# Tuning a nanobody against an archaeal cofactor biosynthesis domain

The starting design was a 114-residue nanobody set against a helix and nearby loops of an archaeal dinitrogenase iron-molybdenum cofactor biosynthesis domain-containing protein. All structures and binding effects here were judged from computer predictions, and none was measured.

Target sequence: MTNKVGIPVNGSNVSGPGEGTEIHIFEVENTKYKLVESYENPAIKATSTRGIHMLKSVLSKNVNAIIVSEIGAPGVNFLKNKIKIYYANNMNENEAMEFYINSKLEEITVATHESPHHDGNTHKL

Starting nanobody: QVQLQESGGGLVQAGGSLRLSCAASGSSISTYNAGWYRQAPGKQREFVAISTRKASLSAGSVKGRFTISRDNAKNTVYLQMNSLEPEDTAVYYCNVRGAGGQYWGQGTQVTVSA

The two are predicted to dock like this:
């Protein structure tokens, strides 16, 4: 069974859904992974709900999970019961994929923030 | 701003061990992800090991042989390299990434002879 993971990136660095310039799709087989698709993040062209546009795009690729450096409550709620969300702080995509295939990434079930539960930017996904 | 200086490279015979050090100055790196990368001639730079505040991991090609560790009191990151093979010959780079940015060392040469 092929497992696919979507990652929004800036260059090679893992980003939040609405902040990445590209989306990279990795295919995972056992203990190996490979990049199978790279495309422009639709959030770049969106004027509102930028993270949701990214999330809809990545779901259309039939991924089983995403890896993000942050995600707001709207994004977590949008993906609830659809795919798993993993957290990769200060990592590039290859480091994140290495942690993913070794089951060392934390799963996100609540929104991420820089400070405890306050965030002036409530539209982050 | 963080400056990184690697040391501990050199020539070693296959089966031997080396310990690389990466001394950081300018700012504390205790909250940074710290890592080691390597680049062999004619190849792309590749991941070797990374340490976050919560976990560490070595790449599959060196798993069980190379271990990353830290000494936050000395602001230093280490790579313990055991059971070295000629295929480990490369320039090894220290890297840190955190809220203050990403920083690289200049690299240290490791050469493993048969």
């Amino acid at each position: 069974m092929t497992n696919k993971v979507g990652i929004p990136v800036n260059g090679s660095n893992v980003s939040g859904p609405g902040e990445g310039t590209e989306i990279h799709i990795f295919e995972v087989e056992n203990t190996k992974y490979k990049l199978v698709e790279s495309y422009e993040n639709p959030a770049i062209k969106a004027t509102s709900t930028r993270g949701i546009h990214m999330l809809k795009s990545v779901l259309s690729k039939n991924v089983n999970a995403i890896i993000v450096s942050e995600i707001g409550a709207p994004g977590v709620n949008f993906l609830k019961n659809k795919i798993k969300i993993y957290y990769a702080n200060n990592m590039n995509e290859n480091e994140a994929m290495e942690f993913y295939i070794n089951s060392k990434l934390e799963e996100i079930t609540v929104a991420t923030h820089e400070s405890p539960h306050h965030d002036g930017n409530t539209h982050k996904l | 701003q963080v400056q990184l200086q690697e040391s501990g490279g050199g020539l070693v015979q296959a089966g031997g061990s080396l310990r690389l050090s990466c001394a950081a100055s300018g700012s504390s790196i205790s909250t940074y992800n710290a890592g080691w990368y390597r680049q062999a001639p004619g190849k792309q730079r590749e991941f070797v090991a990374i340490s976050t505040r919560k976990a560490s991991l070595s790449a599959g090609s060196v798993k069980g042989r190379f271990t990353i560790s830290r000494d936050n009191a000395k602001n230093t990151v280490y790579l313990q390299m055991n059971s070295l093979e000629p295929e480990d010959t490369a320039v090894y780079y220290c890297n840190v990434r955190g809220a203050g940015g990403q920083y690289w060392g200049q690299g240290t040469q490791v050469t493993v002879s048969a």

Numbering runs sequentially along each chain, without an antibody scheme. The nanobody's Phe47, Ile50, Thr52 and Leu57 covered the target helix bearing Glu95, Glu98 and Phe99, while framework Tyr37 hydrogen bonded to target Asn92 and Glu95. On one side, the binder's Asn33 and Arg97 engaged the target loop around Asn90. On the other, its Lys54 formed a salt bridge with target Glu106.

Each trial mutated the template, meaning the best nanobody so far, and was compared with it.

## Trial 1

In CDR3, arginine 97 and glycine 98 both went to asparagine. Arg97 had formed a salt bridge with target Glu95 and a hydrogen bond to the backbone of target Asn90, which Gly98 only grazed.

Predicted binding was much weaker, with no reliable pose. Losing the charge opposite Glu95 is a plausible cause, though the mutations were not separated.

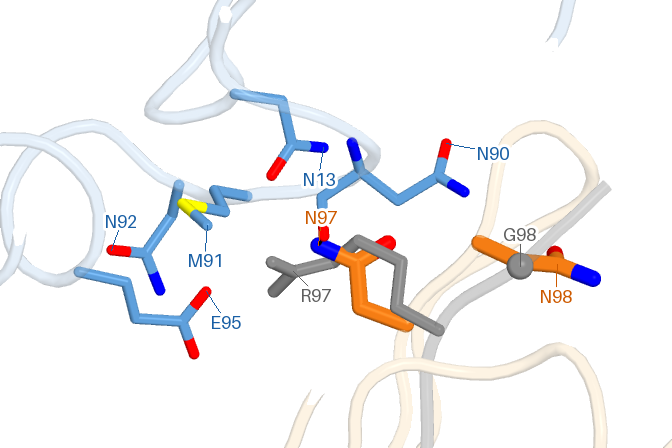
Asparagines 97 and 98 near target Asn90 and Glu95, with old side chains gray, new ones orange and target residues blue. In every panel, a dashed line is a polar contact in that particular model; the text counts only contacts that most of the models share.

## Trial 2

Serine 56 in CDR2, whose backbone hydrogen bonded to target Lys104, became threonine.

The variant scored level with the template. The bond persisted, as suits a contact made through the main chain, although binder Tyr37 lost its bond to target Asn92 and Phe47 drew away from target Glu95.

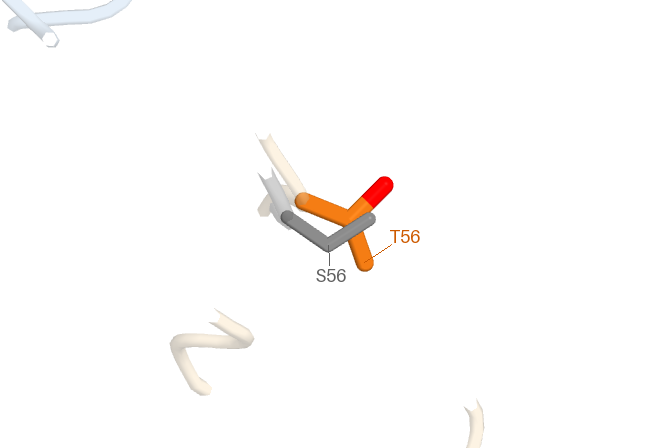
Serine 56 to threonine, with no target residue near enough to draw.

## Trial 3

Leucine 57 went to threonine and glycine 98 to arginine. The CDR2 leucine had rested on target Glu98, Phe99 and Lys104, while the glycine skimmed target Asn90.

Predicted affinity hardly moved. Thr57 traded the Lys104 contact for a hydrogen bond to target Asn102, and Arg98 stayed peripheral, though the neighbouring Ala99 backbone now bonded to target Asn90. Gains and losses may have cancelled.

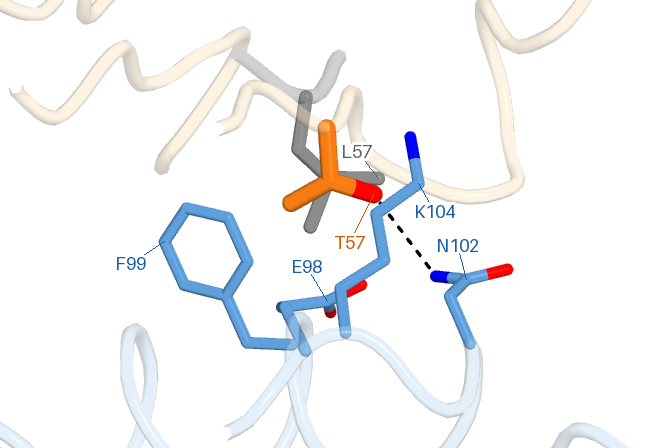
Leucine 57 to threonine beside target Glu98, Phe99, Asn102 and Lys104.

## Trial 4

Leucine 57, lying against target Glu98, Phe99 and Lys104, was shortened to valine.

Predicted affinity increased, and this became the template. Val57 kept those partners and added target Asn102, while binder Ala55 settled against Lys104. The compact side chain probably let CDR2 sit more snugly, even though binder Phe47 and Arg97 lost their contacts with target Glu95.

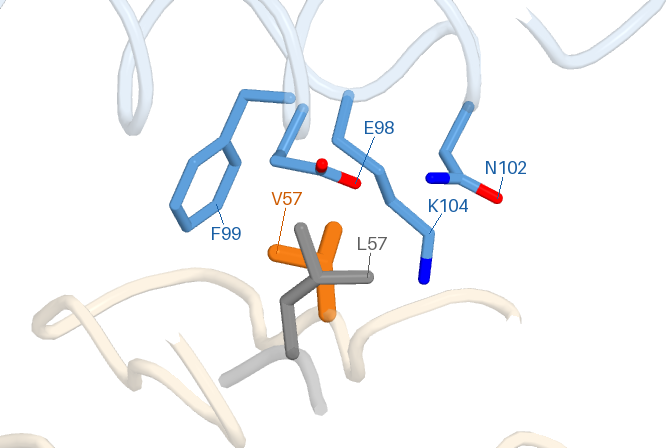
Leucine 57 to valine among target Glu98, Phe99, Asn102 and Lys104.

## Trial 5

Valine 57 went to tyrosine and serine 58 to arginine. The valine had nestled among target Glu98, Phe99, Asn102 and Lys104, with the serine just brushing Glu98.

This pair scored far below the template and could not be placed with confidence. A tyrosine ring may be too bulky here, but the arginine could also be responsible.

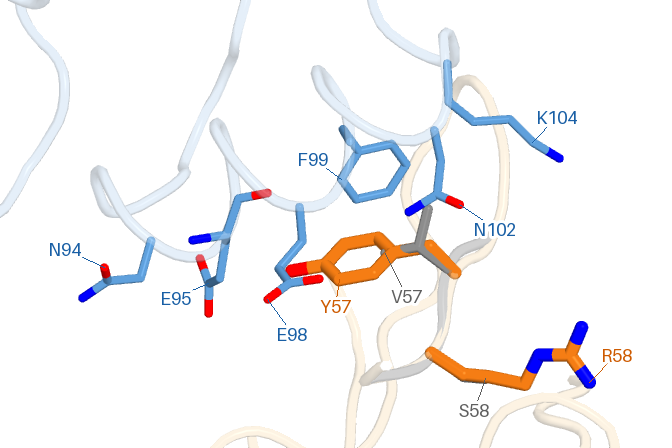
Tyr57 and Arg58 laid onto the earlier pose, near target Glu98, Phe99, Asn102 and Lys104.

## Trial 6

Arginine 97 became lysine. In this template it lay against target Asn90 and hydrogen bonded to target Asn13.

Predicted binding was essentially unchanged, so the mutation was not kept. Lys97 stayed on Asn90 and exchanged the Asn13 bond for a salt bridge with target Glu95, apparently an even trade.

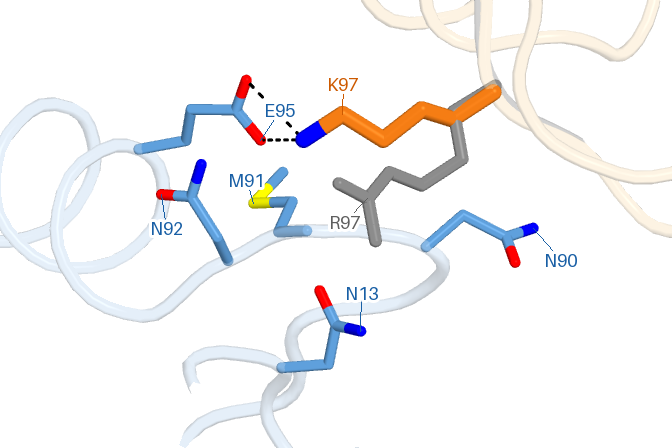
Arginine 97 to lysine near target Asn13, Asn90 and Glu95.

## Trial 7

Isoleucine 50 went to phenylalanine, together with arginine 97 to lysine. Ile50 in CDR2 had touched target Glu95 and Phe99, and Arg97 target Asn13 and Asn90.

The result was a better predicted binder, and both mutations entered the template. Phe50 extended its reach to target Met91, Lys97 paired with Glu95, and binder Tyr37 and Phe47 closed against that glutamate. Since lysine alone had been neutral, the gain probably came from the aromatic ring filling the hydrophobic patch at Met91 and Phe99.

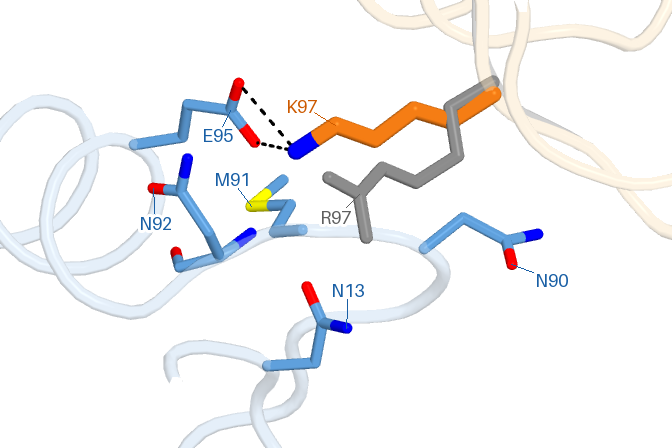
Arginine 97 to lysine beside target Asn90, Met91 and Glu95.

## Trial 8

Arginine 53 in CDR2 became valine, and glycine 101 in CDR3 became glutamine. Neither had a lasting target contact.

The variant scored about the same as the template. The replacements also stayed clear of the target, which likely explains the indifference.

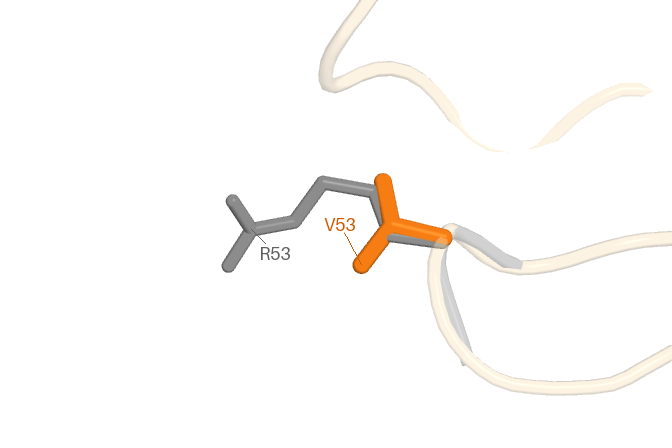
Arginine 53 to valine, with no target residue within drawing range.

## Trial 9

Alanine 99 went to glycine and glutamine 102 to glutamate, both in CDR3. Only the alanine had touched the target, faintly, at Asn90.

No real change in affinity was predicted. Neither new residue made a steady contact, suggesting that this stretch contributes little directly.

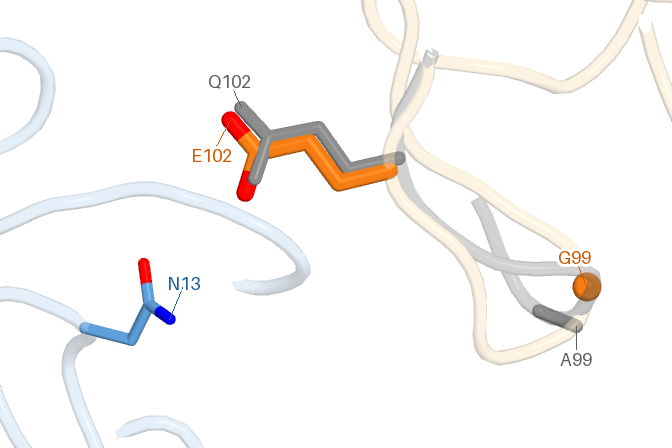
Alanine 99 to glycine and glutamine 102 to glutamate, with target Asn13.

## Trial 10

Phenylalanine 50 became tyrosine and valine 57 became isoleucine. Phe50 had covered target Met91, Glu95 and Phe99, and Val57 target Glu98, Phe99, Asn102 and Lys104.

Predicted affinity decreased sharply. Tyr50 kept its packing and added a hydrogen bond to the target Asn90 backbone, while Ile57 lost Lys104. Burying a hydroxyl can cost more than its bond returns, and isoleucine may crowd its site, but the contacts do not account well for so large a drop.

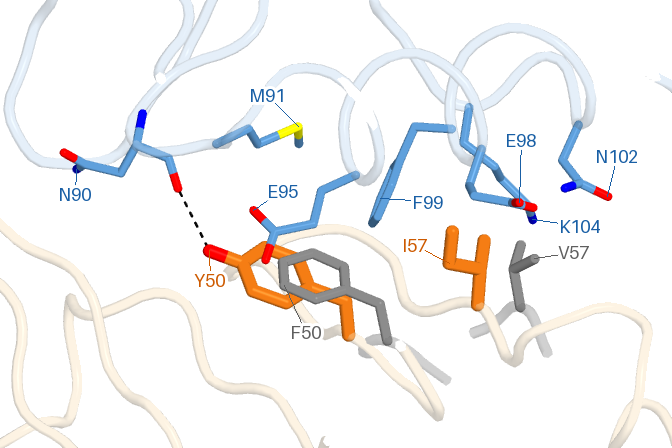
Tyr50 and Ile57 against target Asn90, Met91, Glu95, Glu98, Phe99, Asn102 and Lys104.

## Trial 11

Phenylalanine 50 again went to tyrosine, now with valine 57 to glutamate. The original residues flanked target Phe99, reaching Met91 and Lys104 respectively.

This was a poorer predicted binder than the template. Tyr50 behaved as before, and Glu57 formed a salt bridge with target Lys104 but sat close to the like-charged Glu98. Binder Lys63 paired with that glutamate, and Phe47 and Ser56 also gained contacts. These additions may have softened the loss relative to trial 10, with the shared tyrosine a suspect in both.

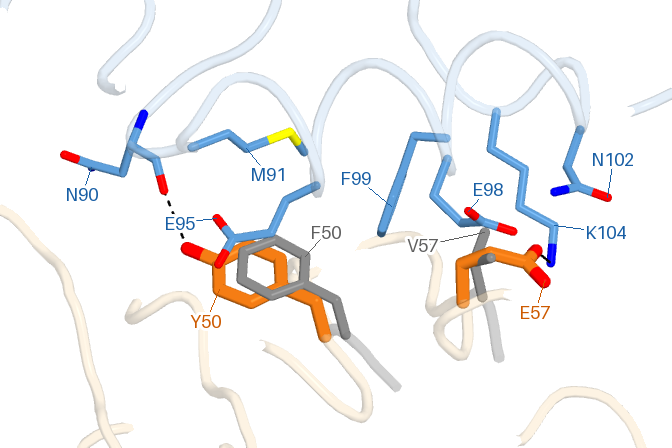
Tyr50 and Glu57 with target Met91, Glu98, Phe99 and Lys104.

## Trial 12

In CDR3, asparagine 95 became leucine and glycine 100 became aspartate. The asparagine had only marginal contact with target Glu95, and the glycine had no steady partner.

The pair was predicted to strengthen binding and was carried forward. Leu95 remained marginal and Asp100 stayed off the target, so the contacts do not explain the gain. An effect on loop shape is possible, but neither mutation can be credited alone.

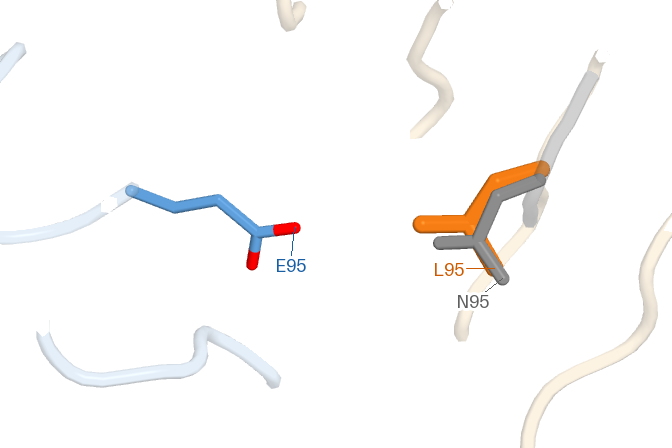
Binder asparagine 95 to leucine near target Glu95.

## Trial 13

Alanine 55 in CDR2, which leaned on target Lys104, went to aspartate.

Predicted binding stayed about where it was. Asp55 formed a salt bridge with Lys104 and the binder's Ser56 backbone bonded to it, but Val57 lost touch with it. The ion pair may simply have replaced equally useful packing.

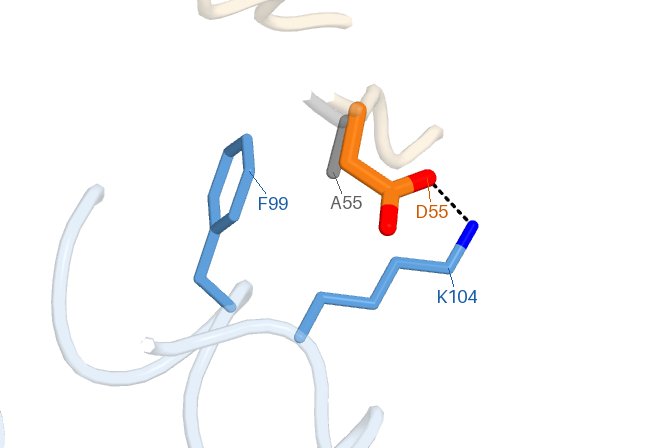
Alanine 55 to aspartate near target Phe99 and Lys104, with the old binder laid onto the new pose.

## Trial 14

Threonine 52, a CDR2 residue resting on target Phe99, became histidine.

Predicted binding was weaker. His52 reached target Met91 as well as Phe99, but binder Lys54 lost its salt bridge with target Glu106. The larger ring probably nudged the loop out of position.

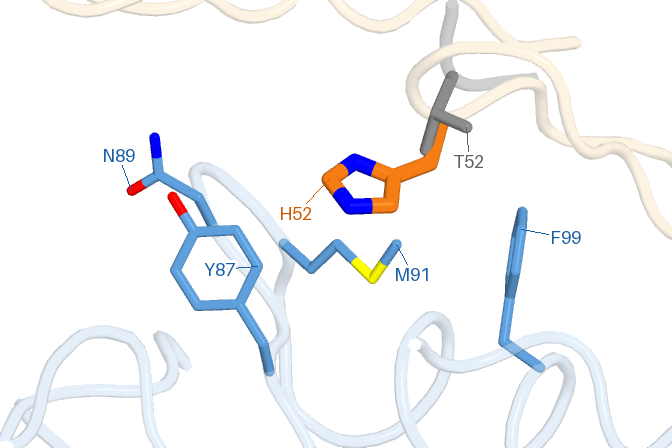
Threonine 52 to histidine near target Tyr87, Asn89, Met91 and Phe99.

## Trial 15

Serine 56 went to alanine and valine 57 to lysine. The serine had lightly touched target Phe99 and Lys104, while the valine packed against these plus Glu98 and Asn102.

The variant scored far below the template. Ala56 sat much as serine had, whereas Lys57 kept only Phe99 and Asn102. Lost packing and a positive charge near target Lys104 make the lysine the likelier cause, though it was not tested alone.

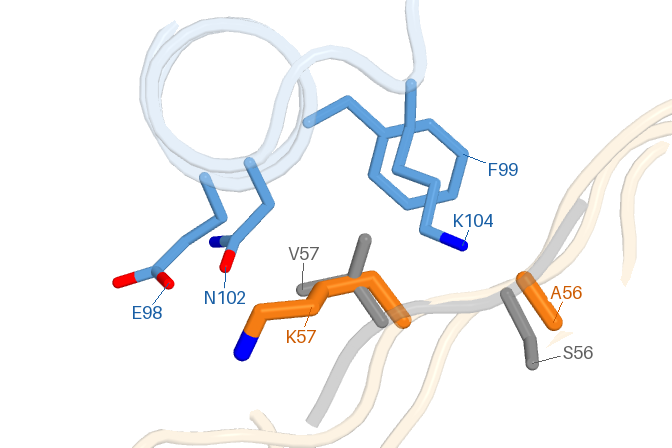
Ala56 and Lys57 beside target Glu98, Phe99, Asn102 and Lys104.

## Trial 16

Asparagine 33 in CDR1 became threonine, and serine 51 in CDR2 became methionine. Asn33 had hydrogen bonded to the backbone of target Asn89 and Asn90, while Ser51 skirted target Phe99.

Predicted affinity held steady. Thr33 kept the Asn90 bond and packed against that residue, perhaps offsetting the lost Asn89 bond. Met51 stayed on the fringe.

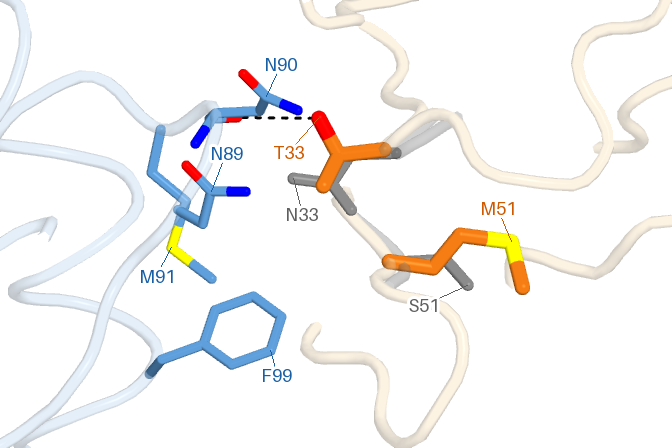
Thr33 and Met51 near target Asn89, Asn90, Met91 and Phe99.

## Trial 17

Glycine 98 went to asparagine and alanine 99 to arginine. Both had only grazed target Asn90.

The pair scored on a par with the template. Asn98 made a backbone hydrogen bond to Asn90, and Arg99 hardly engaged it. Tolerance of Asn98 here suggests that position 97 drove the loss in trial 1, although the templates differed.

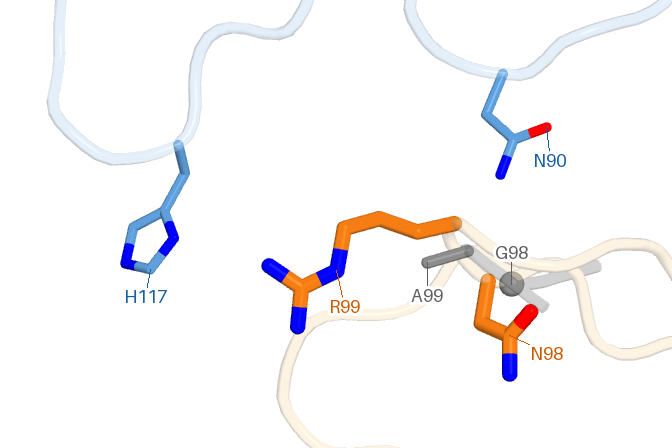
Asn98 and Arg99 with target Asn90 and His117.

## Trial 18

Phenylalanine 50, seated on target Met91, Glu95 and Phe99, became lysine.

This was predicted to weaken binding greatly. Lys50 bonded to the target Asn90 backbone and formed a salt bridge with Glu95, but it left Met91, and binder Lys97 lost its own bridge. The new charge seems to have competed for Glu95 while giving up hydrophobic packing.

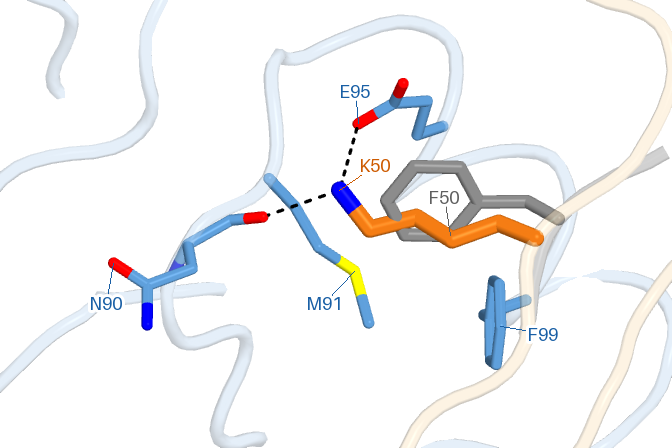
Phenylalanine 50 to lysine among target Asn90, Met91, Glu95 and Phe99.

## The best design

The best design came from trial 12, combining Phe50, Val57, Leu95, Lys97 and Asp100. It was a far better predicted binder than the start, with a confidently modelled interface.

Final nanobody: QVQLQESGGGLVQAGGSLRLSCAASGSSISTYNAGWYRQAPGKQREFVAFSTRKASVSAGSVKGRFTISRDNAKNTVYLQMNSLEPEDTAVYYCLVKGADGQYWGQGTQVTVSA

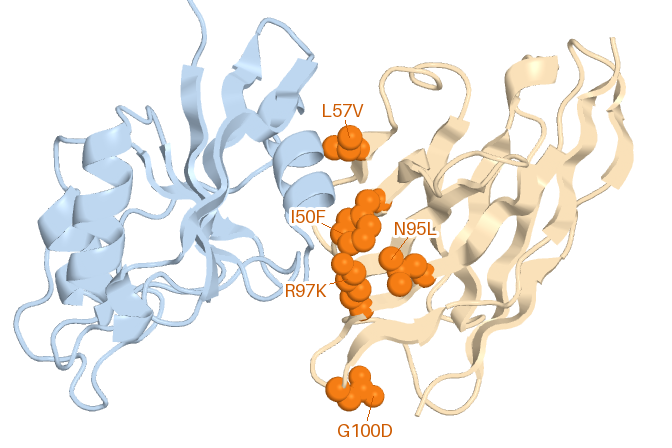
The final complex, with the target pale blue, the binder pale orange and side chains that differ from the start as orange spheres.

## What this target wants from a binder

The predictions favor close packing around target Phe99: phenylalanine at binder position 50 to reach Met91, a small threonine at 52, and a compact valine at 57 between Glu98, Asn102 and Lys104. They also favor lysine or arginine at 97, near target Asn90 and Glu95.

Around this core, the models retained binder Tyr37 and Phe47 along the helix, Lys54 opposite target Glu106, and a small hydrogen bonding residue at 33. Leu95 and Asp100 were favored as a pair, for unclear reasons.

The predictions argue against lysine at 50 and histidine at 52. Tyrosine at 50 and larger or charged replacements for Val57 also look risky, though these were only tried alongside other mutations. Extra hydrogen bonds and salt bridges did not reliably improve predicted binding, especially when they came at the expense of packing.